Antibody Fv design against dynein light chain

Target, dynein light chain: MGSSTDRTVTVKSVDMSQEMQSDALEITNRAVEQFTMEKDIAAQIKREFDKKFQPTWHCIVGKSFGSYVTHETRHFIYFYIGNLAVLLFKSG

Starting Fv, numbered sequentially along each chain: VH: QVQLQQSGPDVVRPGVSVKISCKGSGYIFNKLNIHWVKQSHAKSLEWIGVILTAKGEIKYNQKFKGKAAITVDKSSSTAYLELARLTSEDSAIYYCASSYGYSAMEYWGQGTSVTVSS VL: DIVLTQSPATLSVTPGDSVSLSCRASQTVELMLHWYQQKSHESPRLLIKYALKLASGIPSRFSGSGSGTDFTLSINSVETEDFGMYFCQQNYSSPLTFGAGTKLELK

Predicted complex (target, then binder):
Amino acid sequence: MGSSTDRTVTVKSVDMSQEMQSDALEITNRAVEQFTMEKDIAAQIKREFDKKFQPTWHCIVGKSFGSYVTHETRHFIYFYIGNLAVLLFKSG
Amino acid sequence: QVQLQQSGPDVVRPGVSVKISCKGSGYIFNKLNIHWVKQSHAKSLEWIGVILTAKGEIKYNQKFKGKAAITVDKSSSTAYLELARLTSEDSAIYYCASSYGYSAMEYWGQGTSVTVSS
Amino acid sequence: DIVLTQSPATLSVTPGDSVSLSCRASQTVELMLHWYQQKSHESPRLLIKYALKLASGIPSRFSGSGSGTDFTLSINSVETEDFGMYFCQQNYSSPLTFGAGTKLELK
């Protein structure tokens, strides 16, 4: 099967409750539906997480990026939707 | 509200092809993935494949390569499933279903019955 | 291919009963497991997505739990409109696969 675009979600690294993970997947799925620019997708995910789980969340969305972050325990997820990487974490 | 309207039932002879349509409304077509699912005897469900409408990329279940061809007409918001060289094993109900991004199949068409009879 | 095994095959109940339906995956699917209801002569209808999240318009008597390989769909106080087939489906890995279903029927 394998192709250049995989429509499945792949969790690469997680330190987050299962309920919060499922919210991250749903919110991201809606954001990708609403927005085409990666910065707008990231902004929407961050705003929804701040609203539901209180500030301060940070979100990075892109096809290729390096990252080096510090996060609050149990408030970190890094996953792919197809070839789009999503880094979402709380720090503050 | 997302709606998926499929073409009506077909009764066909073995060896011919059939083409099923799935017309969508109430959504941004190029933001959705359209899946095709076969439901045969004993209610079993089999995923045939998906078209990723944003890129036009198609992925097939390997079991259905050579049997099924998925296409889309973006201008009419219509996806198609063509089944080739039909046999009695292809008699089933065929569903189209949409997913939002990388999620579950949120909305389903009403199904199209295909009956292959000699 | 990832095999989803549903049990029991048939569950006979009286309205008002609370029930649980099982779906077991042959390998981890993380949270990428979804539940559908199919009533007689109808299309499947999404009930639960990502193992835990109630789909839009679905009554709160439905709930999902589990992750990895073992998943449960629960119905608190079954209503007569709930009879039909229930399928689990994974989209963790291609090809996407469904369980064979559990039939919920009147006792």

All structures and binding changes here were computed, and none was measured.

Trial 1. The variant with VL L31G, Y50W and S93V was predicted to underperform the starting design by a wide margin. VL Leu31 had rested against target Gln21, VL Tyr50 against target Ser22, Leu25 and Glu26, and VL Ser93 had no stable partner. The variant could not be placed reliably. Losing the leucine or crowding the helix with tryptophan could have been responsible.

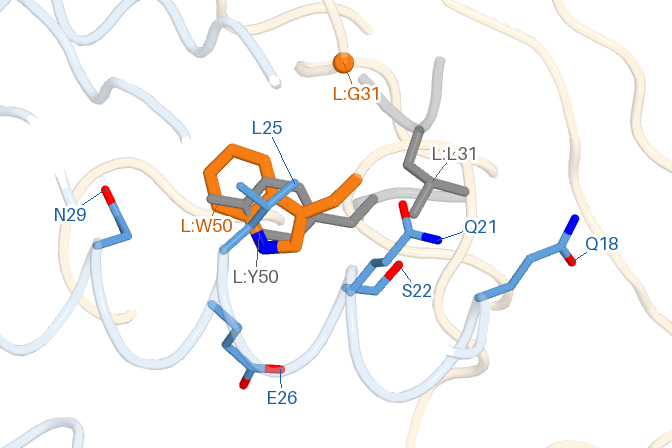
VL Y50W and L31G near target Gln21, Ser22, Leu25 and Glu26, with old side chains gray, new ones orange and target residues blue. In every panel, a dashed line is a polar contact in that particular model; the text goes by what most predictions agree on, which may be fewer bonds.

Trial 2. With VH N33T, T53I, G56D and I58T, predicted recognition of the target was poorer. None of these positions had held a steady contact, and the variant's placement was uncertain, so contacts did not explain the drop. An indirect effect on loop shape was possible.

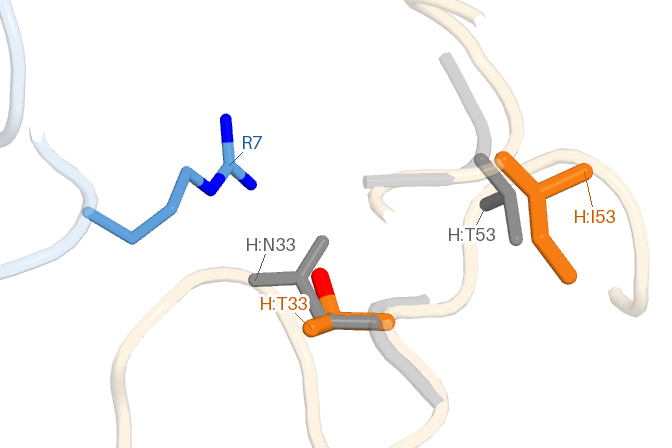
VH N33T and T53I near target Arg7, with the variant overlaid on the earlier pose.

Trial 3. Incorporating VL M32G was predicted to reduce affinity. The methionine had lain against target Val9, and no dependable pose emerged without it. Glycine removes the whole side chain and loosens the backbone, so this single substitution suggested that the nonpolar contact or the loop's shape mattered.

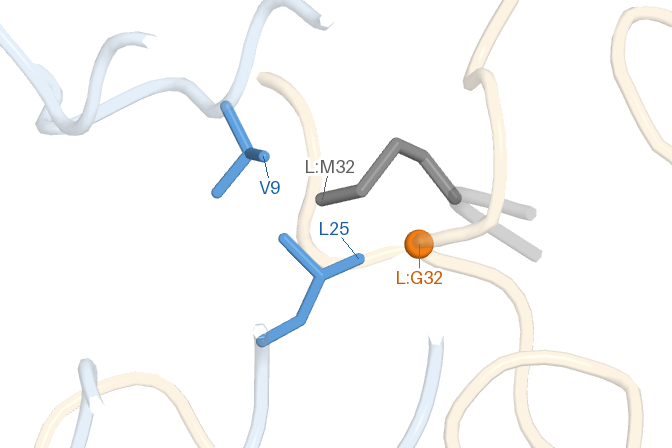
VL M32G near target Val9 and Leu25.

Trial 4. The combination of VH Y100L, VH Y102H and VL N91Q was computed to be affinity-reducing. VH Tyr102 had touched target Ile81 and hydrogen-bonded through its backbone to target Asn29. VH Tyr100 had only grazed target Asn29, Arg30 and Glu33, as VL Asn91 had target Thr8. The new contacts were unresolved, though a more polar histidine may have suited Ile81 less well.

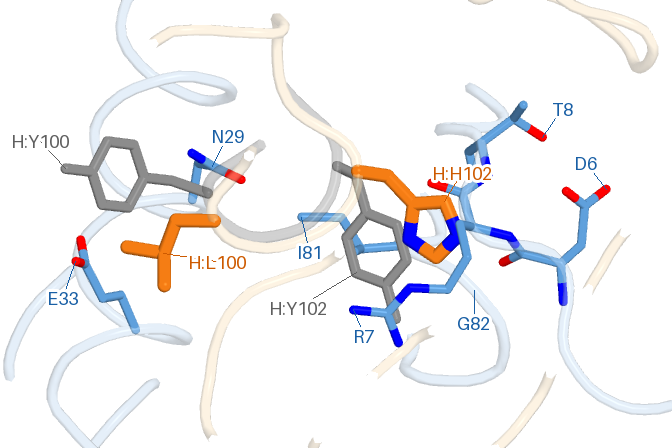
VH Y102H and Y100L near target Asn29, Glu33 and Ile81, with the variant overlaid on the earlier pose.

Trial 5. Modelling placed VH K31L and I34V with VL M32Q far below the running best. Only VL Met32 had been in steady contact, at target Val9, and the variant found no clear pose. A polar amide against valine was a plausible liability, consistent with trial 3, but the VH substitutions may also have contributed.

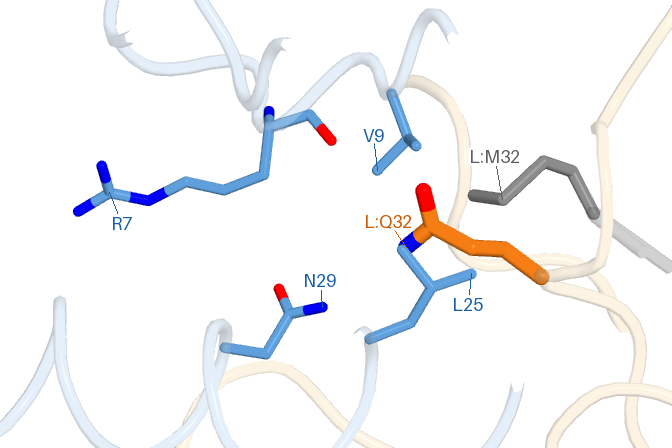
VL M32Q near target Val9, Leu25 and Asn29.

Trial 6. With VH K31E, VL L52R and VL S93R, predicted affinity was greatly diminished versus the running best. VL Leu52 had leaned on target Gln18, while the other two positions had no regular partners. All three substitutions altered charge, and with the new pose in doubt their effects could not be separated.

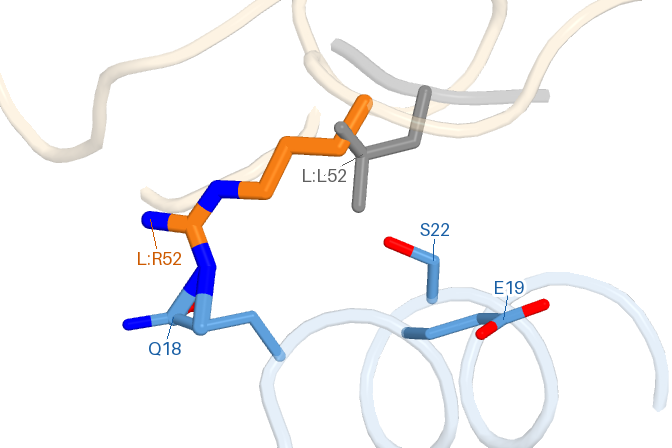
VL L52R near target Gln18, Glu19 and Ser22.

Trial 7. The variant with VH L32N and Y102I plus VL L52A and S94L was predicted to fall well short of the running best. The original contacts at stake were those of VH Tyr102 with target Asn29 and Ile81, VL Leu52 with target Gln18, and VL Ser94 faintly with target Met1. VH Leu32 had none, but could have supported its loop. No trustworthy pose was available to single out a cause.

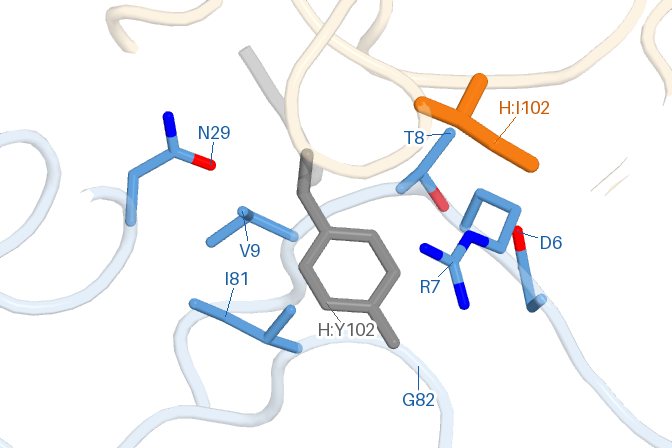
VH Y102I near target Arg7, Asn29 and Ile81, with the variant overlaid on the earlier pose.

Trial 8. With VL L52R alone, modelled recognition was poorer. The leucine had contacted target Gln18, and the arginine variant's position remained uncertain. A long, charged side chain apparently fitted this spot less well, which might account for part of the larger loss in trial 6.

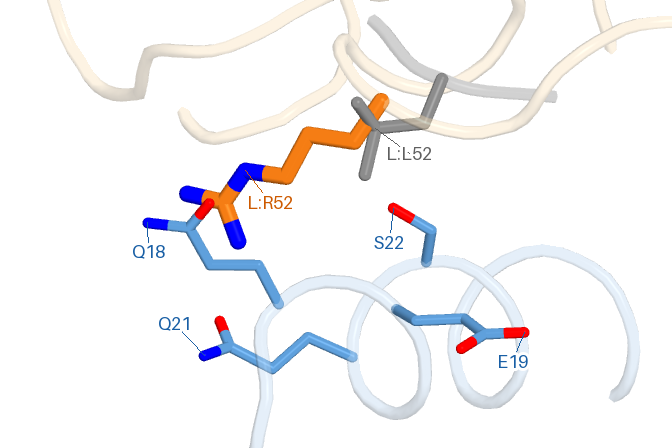
VL L52R near target Gln18, Glu19, Gln21 and Ser22.

Trial 9. Incorporating VL S94L was predicted to boost affinity. Where serine in this CDR-L3 position had brushed target Met1, leucine settled against target Asp6 and Thr8 and formed a backbone-to-backbone hydrogen bond with Asp6. VH Ser103 also gained contact with target Asn29, and VL Tyr92 a hydrogen bond to target Arg7. The larger side chain probably helped seat the target's N-terminal loop. This became the running best.

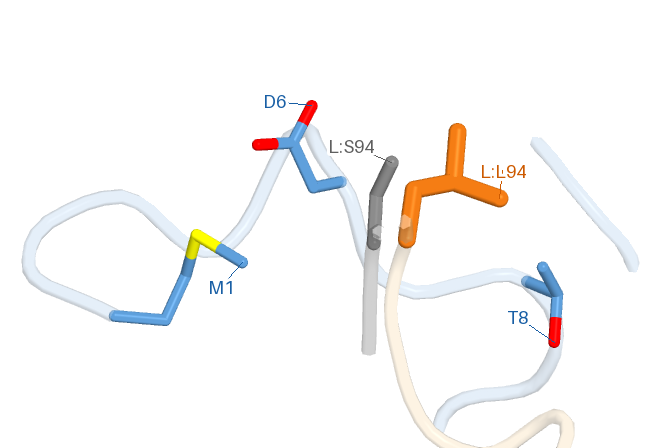
VL S94L near target Met1, Asp6 and Thr8.

Trial 10. Together, VL K53L, Y92N and S93I were computed to be strongly affinity-enhancing. VL Lys53 had formed a salt bridge with target Asp23 but also sat near the like-charged target Lys52. Leucine shed both interactions and lay along target Ser22, Asp23 and Glu26. VL Asn92 traded the tyrosine's contacts with target Arg7 for hydrogen bonds from its own backbone to target Thr8 and to the backbone of target Val9. VL Ile93, like the serine, made only glancing contact, and VH Tyr102 moved off target Ile81. Relieved repulsion and better bonding at the start of the strand were both plausible, though neither was isolated. All three substitutions were carried forward.

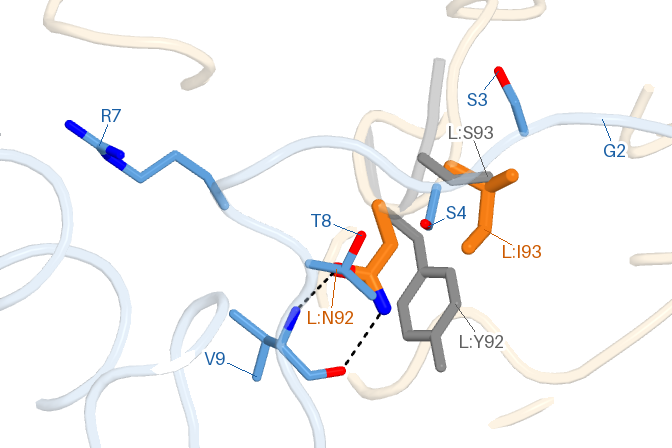
VL Y92N and S93I near target Arg7, Thr8 and Val9, with the old binder overlaid on the new pose.

Trial 11. Modelling put VH S103G with VL L31Y, L52R and L94K below the running best. VL Tyr31 kept the leucine's contacts with target Gln21 and Leu25 and added a hydrogen bond to Gln21. VL Arg52 went from simple contact with target Gln18 to hydrogen bonds with Gln18 and Ser22. VH position 103 and VL position 94 stayed marginal. These richer contacts did not explain the loss, although arginine at VL 52 had also fared badly alone.

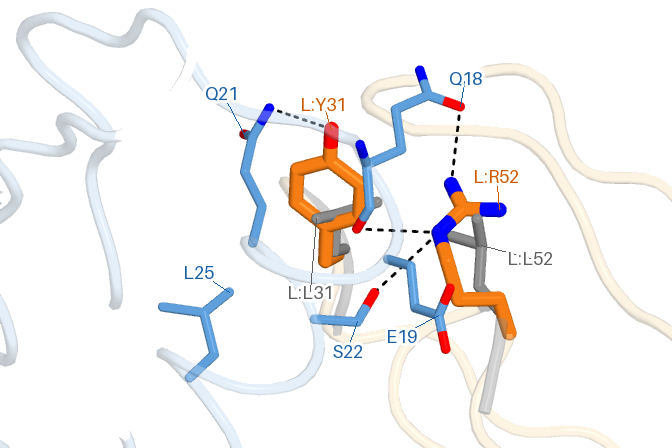
VL L31Y and L52R near target Gln18, Gln21, Ser22 and Leu25.

Trial 12. With VH Y100G, VH Y102P and VL L53K, predicted affinity was diminished. VH Gly100 lost the tyrosine's contact with target Arg30. VH Pro102, which has no backbone NH, lost the hydrogen bond to target Asn29 and only skimmed target Arg7. VL Lys53 formed salt bridges with target Asp23 and Glu26 but again approached target Lys52. The salt bridges apparently could not offset that repulsion and the weakened CDR-H3 contacts.

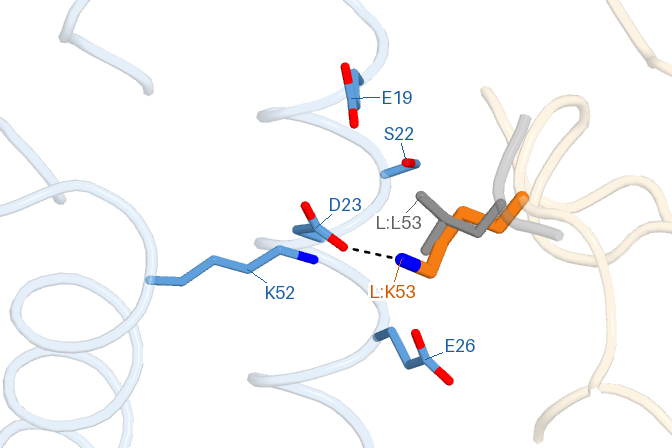
VL L53K near target Ser22, Asp23, Glu26 and Lys52.

Trial 13. The variant with VH N33S and Y100V plus VL E30R and L53F was predicted to underperform the running best severely. VL Glu30 had contacted target Val9 and Val11 and hydrogen-bonded to the Val11 backbone. VL Leu53 had lain on the helix, VH Tyr100 had met target Arg30, and VH Asn33 had grazed target Glu33. No reliable pose was found. One suspect was arginine, which cannot accept a hydrogen bond as glutamate does.

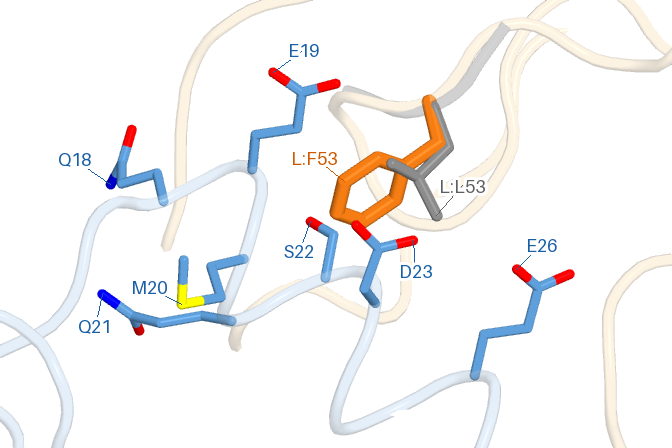
VL L53F near target Ser22, Asp23 and Glu26, with the variant overlaid on the earlier pose.

Trial 14. With VL L31K, Y50V, L53E and L94I, predicted recognition was much poorer. VL Leu31, Tyr50 and Leu53 had together covered the target helix from Gln21 to Glu26, while VL Leu94 by now hardly reached the target. The new contacts were uncertain, but valine would cover less than tyrosine, and glutamate could be repelled by target Asp23 and Glu26.

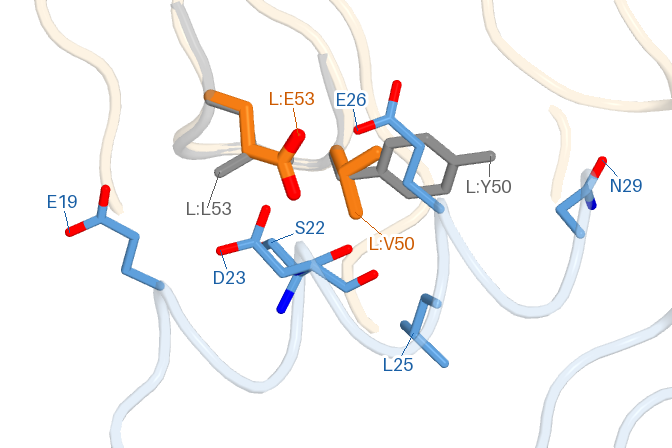
VL L53E and Y50V near target Ser22, Asp23, Leu25 and Glu26, with the variant overlaid on the earlier pose.

Trial 15. Incorporating VL E30D, L53S and L94I was predicted to reduce affinity sharply. VL Asp30 kept the charge but lost the hydrogen bond to the target Val11 backbone and only skimmed the strand, probably because it is shorter. VL Ser53 hydrogen-bonded to target Ser22 but gave up the leucine's contacts with target Asp23 and Glu26. VL Ile94 gained contact with target Thr5, seemingly too little to compensate.

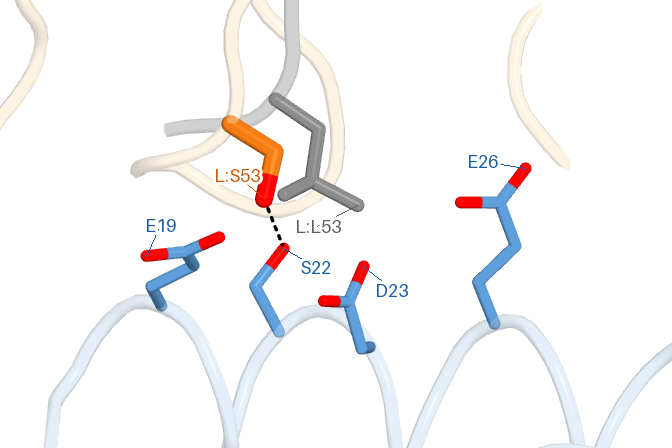
VL L53S near target Ser22, Asp23 and Glu26.

Trial 16. The substitution VL L52A was computed to be roughly affinity-neutral. Alanine still touched target Gln18. Elsewhere, VH Tyr100 gained contacts with target Asn29 and Glu33, while VL Ser67 lost its hydrogen bond to Gln18. Leucine's extra bulk therefore seemed dispensable, but the running best kept it.

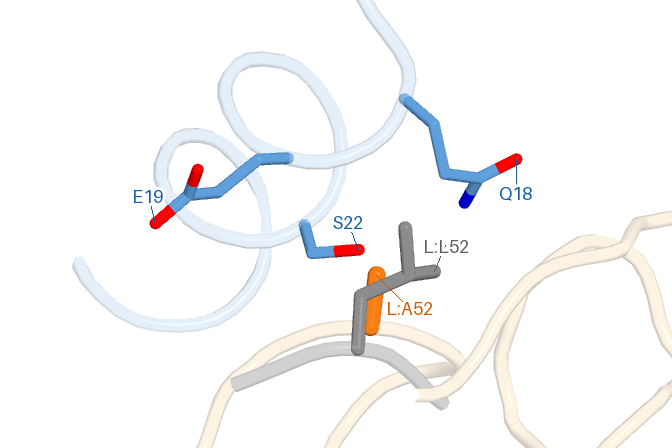
VL L52A near target Gln18, Glu19 and Ser22.

Trial 17. Modelling placed VL L53F alone far below the running best. Leucine had contacted target Ser22, Asp23 and Glu26, whereas phenylalanine met target Gln18, Gln21, Ser22 and Leu25 in a shifted pose. VL Glu30 lost its hold on target Val11, and VL Leu31 left target Gln21. The ring apparently could not fit without displacing other contacts, which may also have hurt trial 13.

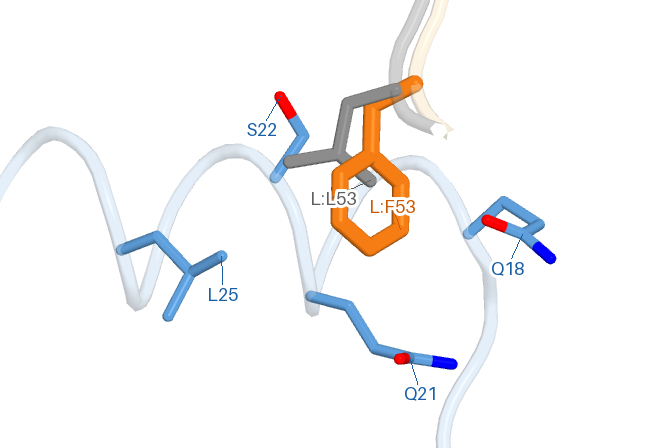
VL L53F near target Gln18, Gln21, Ser22 and Leu25, with the old binder overlaid on the new pose.

Trial 18. With VH I34M, Y100F and Y102I plus VL L96D, predicted affinity improved over the running best. VH Phe100 kept the contact with target Arg30 and added one with target Glu33 and a backbone hydrogen bond to target Asn29. VH Ile102 retained the tyrosine's Arg7 contact and Asn29 hydrogen bond and also reached target Ile81, a natural partner for an aliphatic side chain. VH Met34 and VL Asp96, like their predecessors, had no steady contact. A closer CDR-H3 fit was the likeliest explanation, though no substitution was isolated. All four were kept.

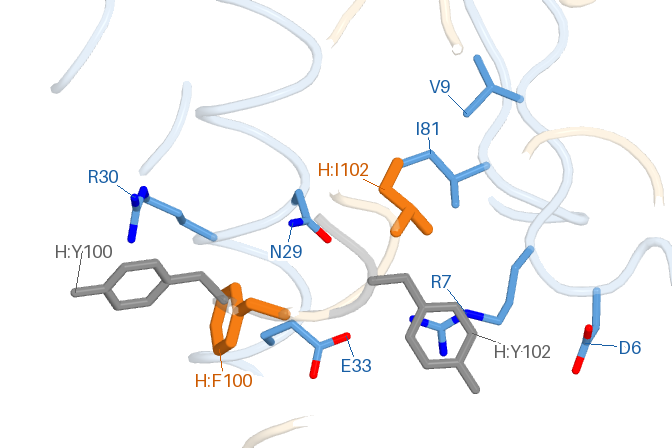
VH Y102I and Y100F near target Arg7, Asn29, Arg30, Glu33 and Ile81.

The trial 18 design was the overall best, with a confidently modelled interface and far better predicted binding than the start. It carried VH I34M, Y100F and Y102I and VL K53L, Y92N, S93I, S94L and L96D.

Final design: VH: QVQLQQSGPDVVRPGVSVKISCKGSGYIFNKLNMHWVKQSHAKSLEWIGVILTAKGEIKYNQKFKGKAAITVDKSSSTAYLELARLTSEDSAIYYCASSFGISAMEYWGQGTSVTVSS VL: DIVLTQSPATLSVTPGDSVSLSCRASQTVELMLHWYQQKSHESPRLLIKYALLLASGIPSRFSGSGSGTDFTLSINSVETEDFGMYFCQQNNILPDTFGAGTKLELK

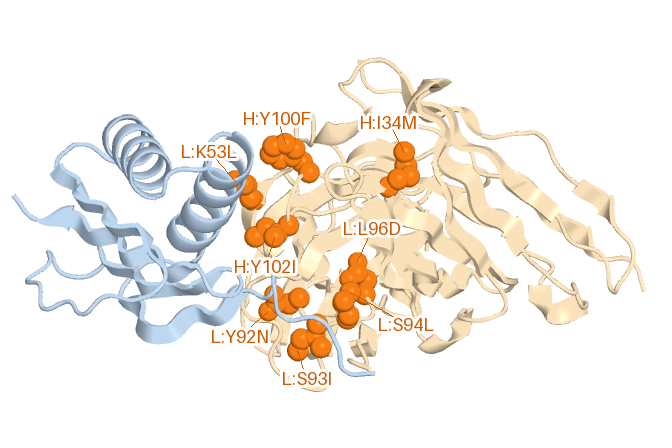
The final complex, with the target pale blue, the binder pale orange and side chains that differ from the start as orange spheres.

The predictions favored a binder that held both the target's helix from Gln18 to Glu33 and its segment from Arg7 to Val11. On the helix, they favored leucine at VL 31, tyrosine at VL 50 and a medium-sized nonpolar residue at VL 53, with VL Lys49 pairing with target Glu26. VL 52 accepted leucine or alanine. Along the strand, they favored a glutamate at VL 30 long enough to reach the target Val11 backbone, methionine at VL 32 against target Val9, and asparagine at VL 92 for hydrogen bonding. Leucine at VL 94 helped on its own, although its contacts later faded. In CDR-H3, the best design had phenylalanine at VH 100 and isoleucine at VH 102, both bonding through their backbones to target Asn29.

The clearest things to avoid, each predicted to weaken binding on its own, were glycine at VL 32, arginine at VL 52 and phenylalanine at VL 53. Charged or small polar residues at VL 53, aspartate or arginine at VL 30, and glycine at VH 100 with proline at VH 102 were disfavored only within combinations. Overall, the predictions favored a close side-chain fit and preserved backbone hydrogen bonds over added bulk or extra salt bridges.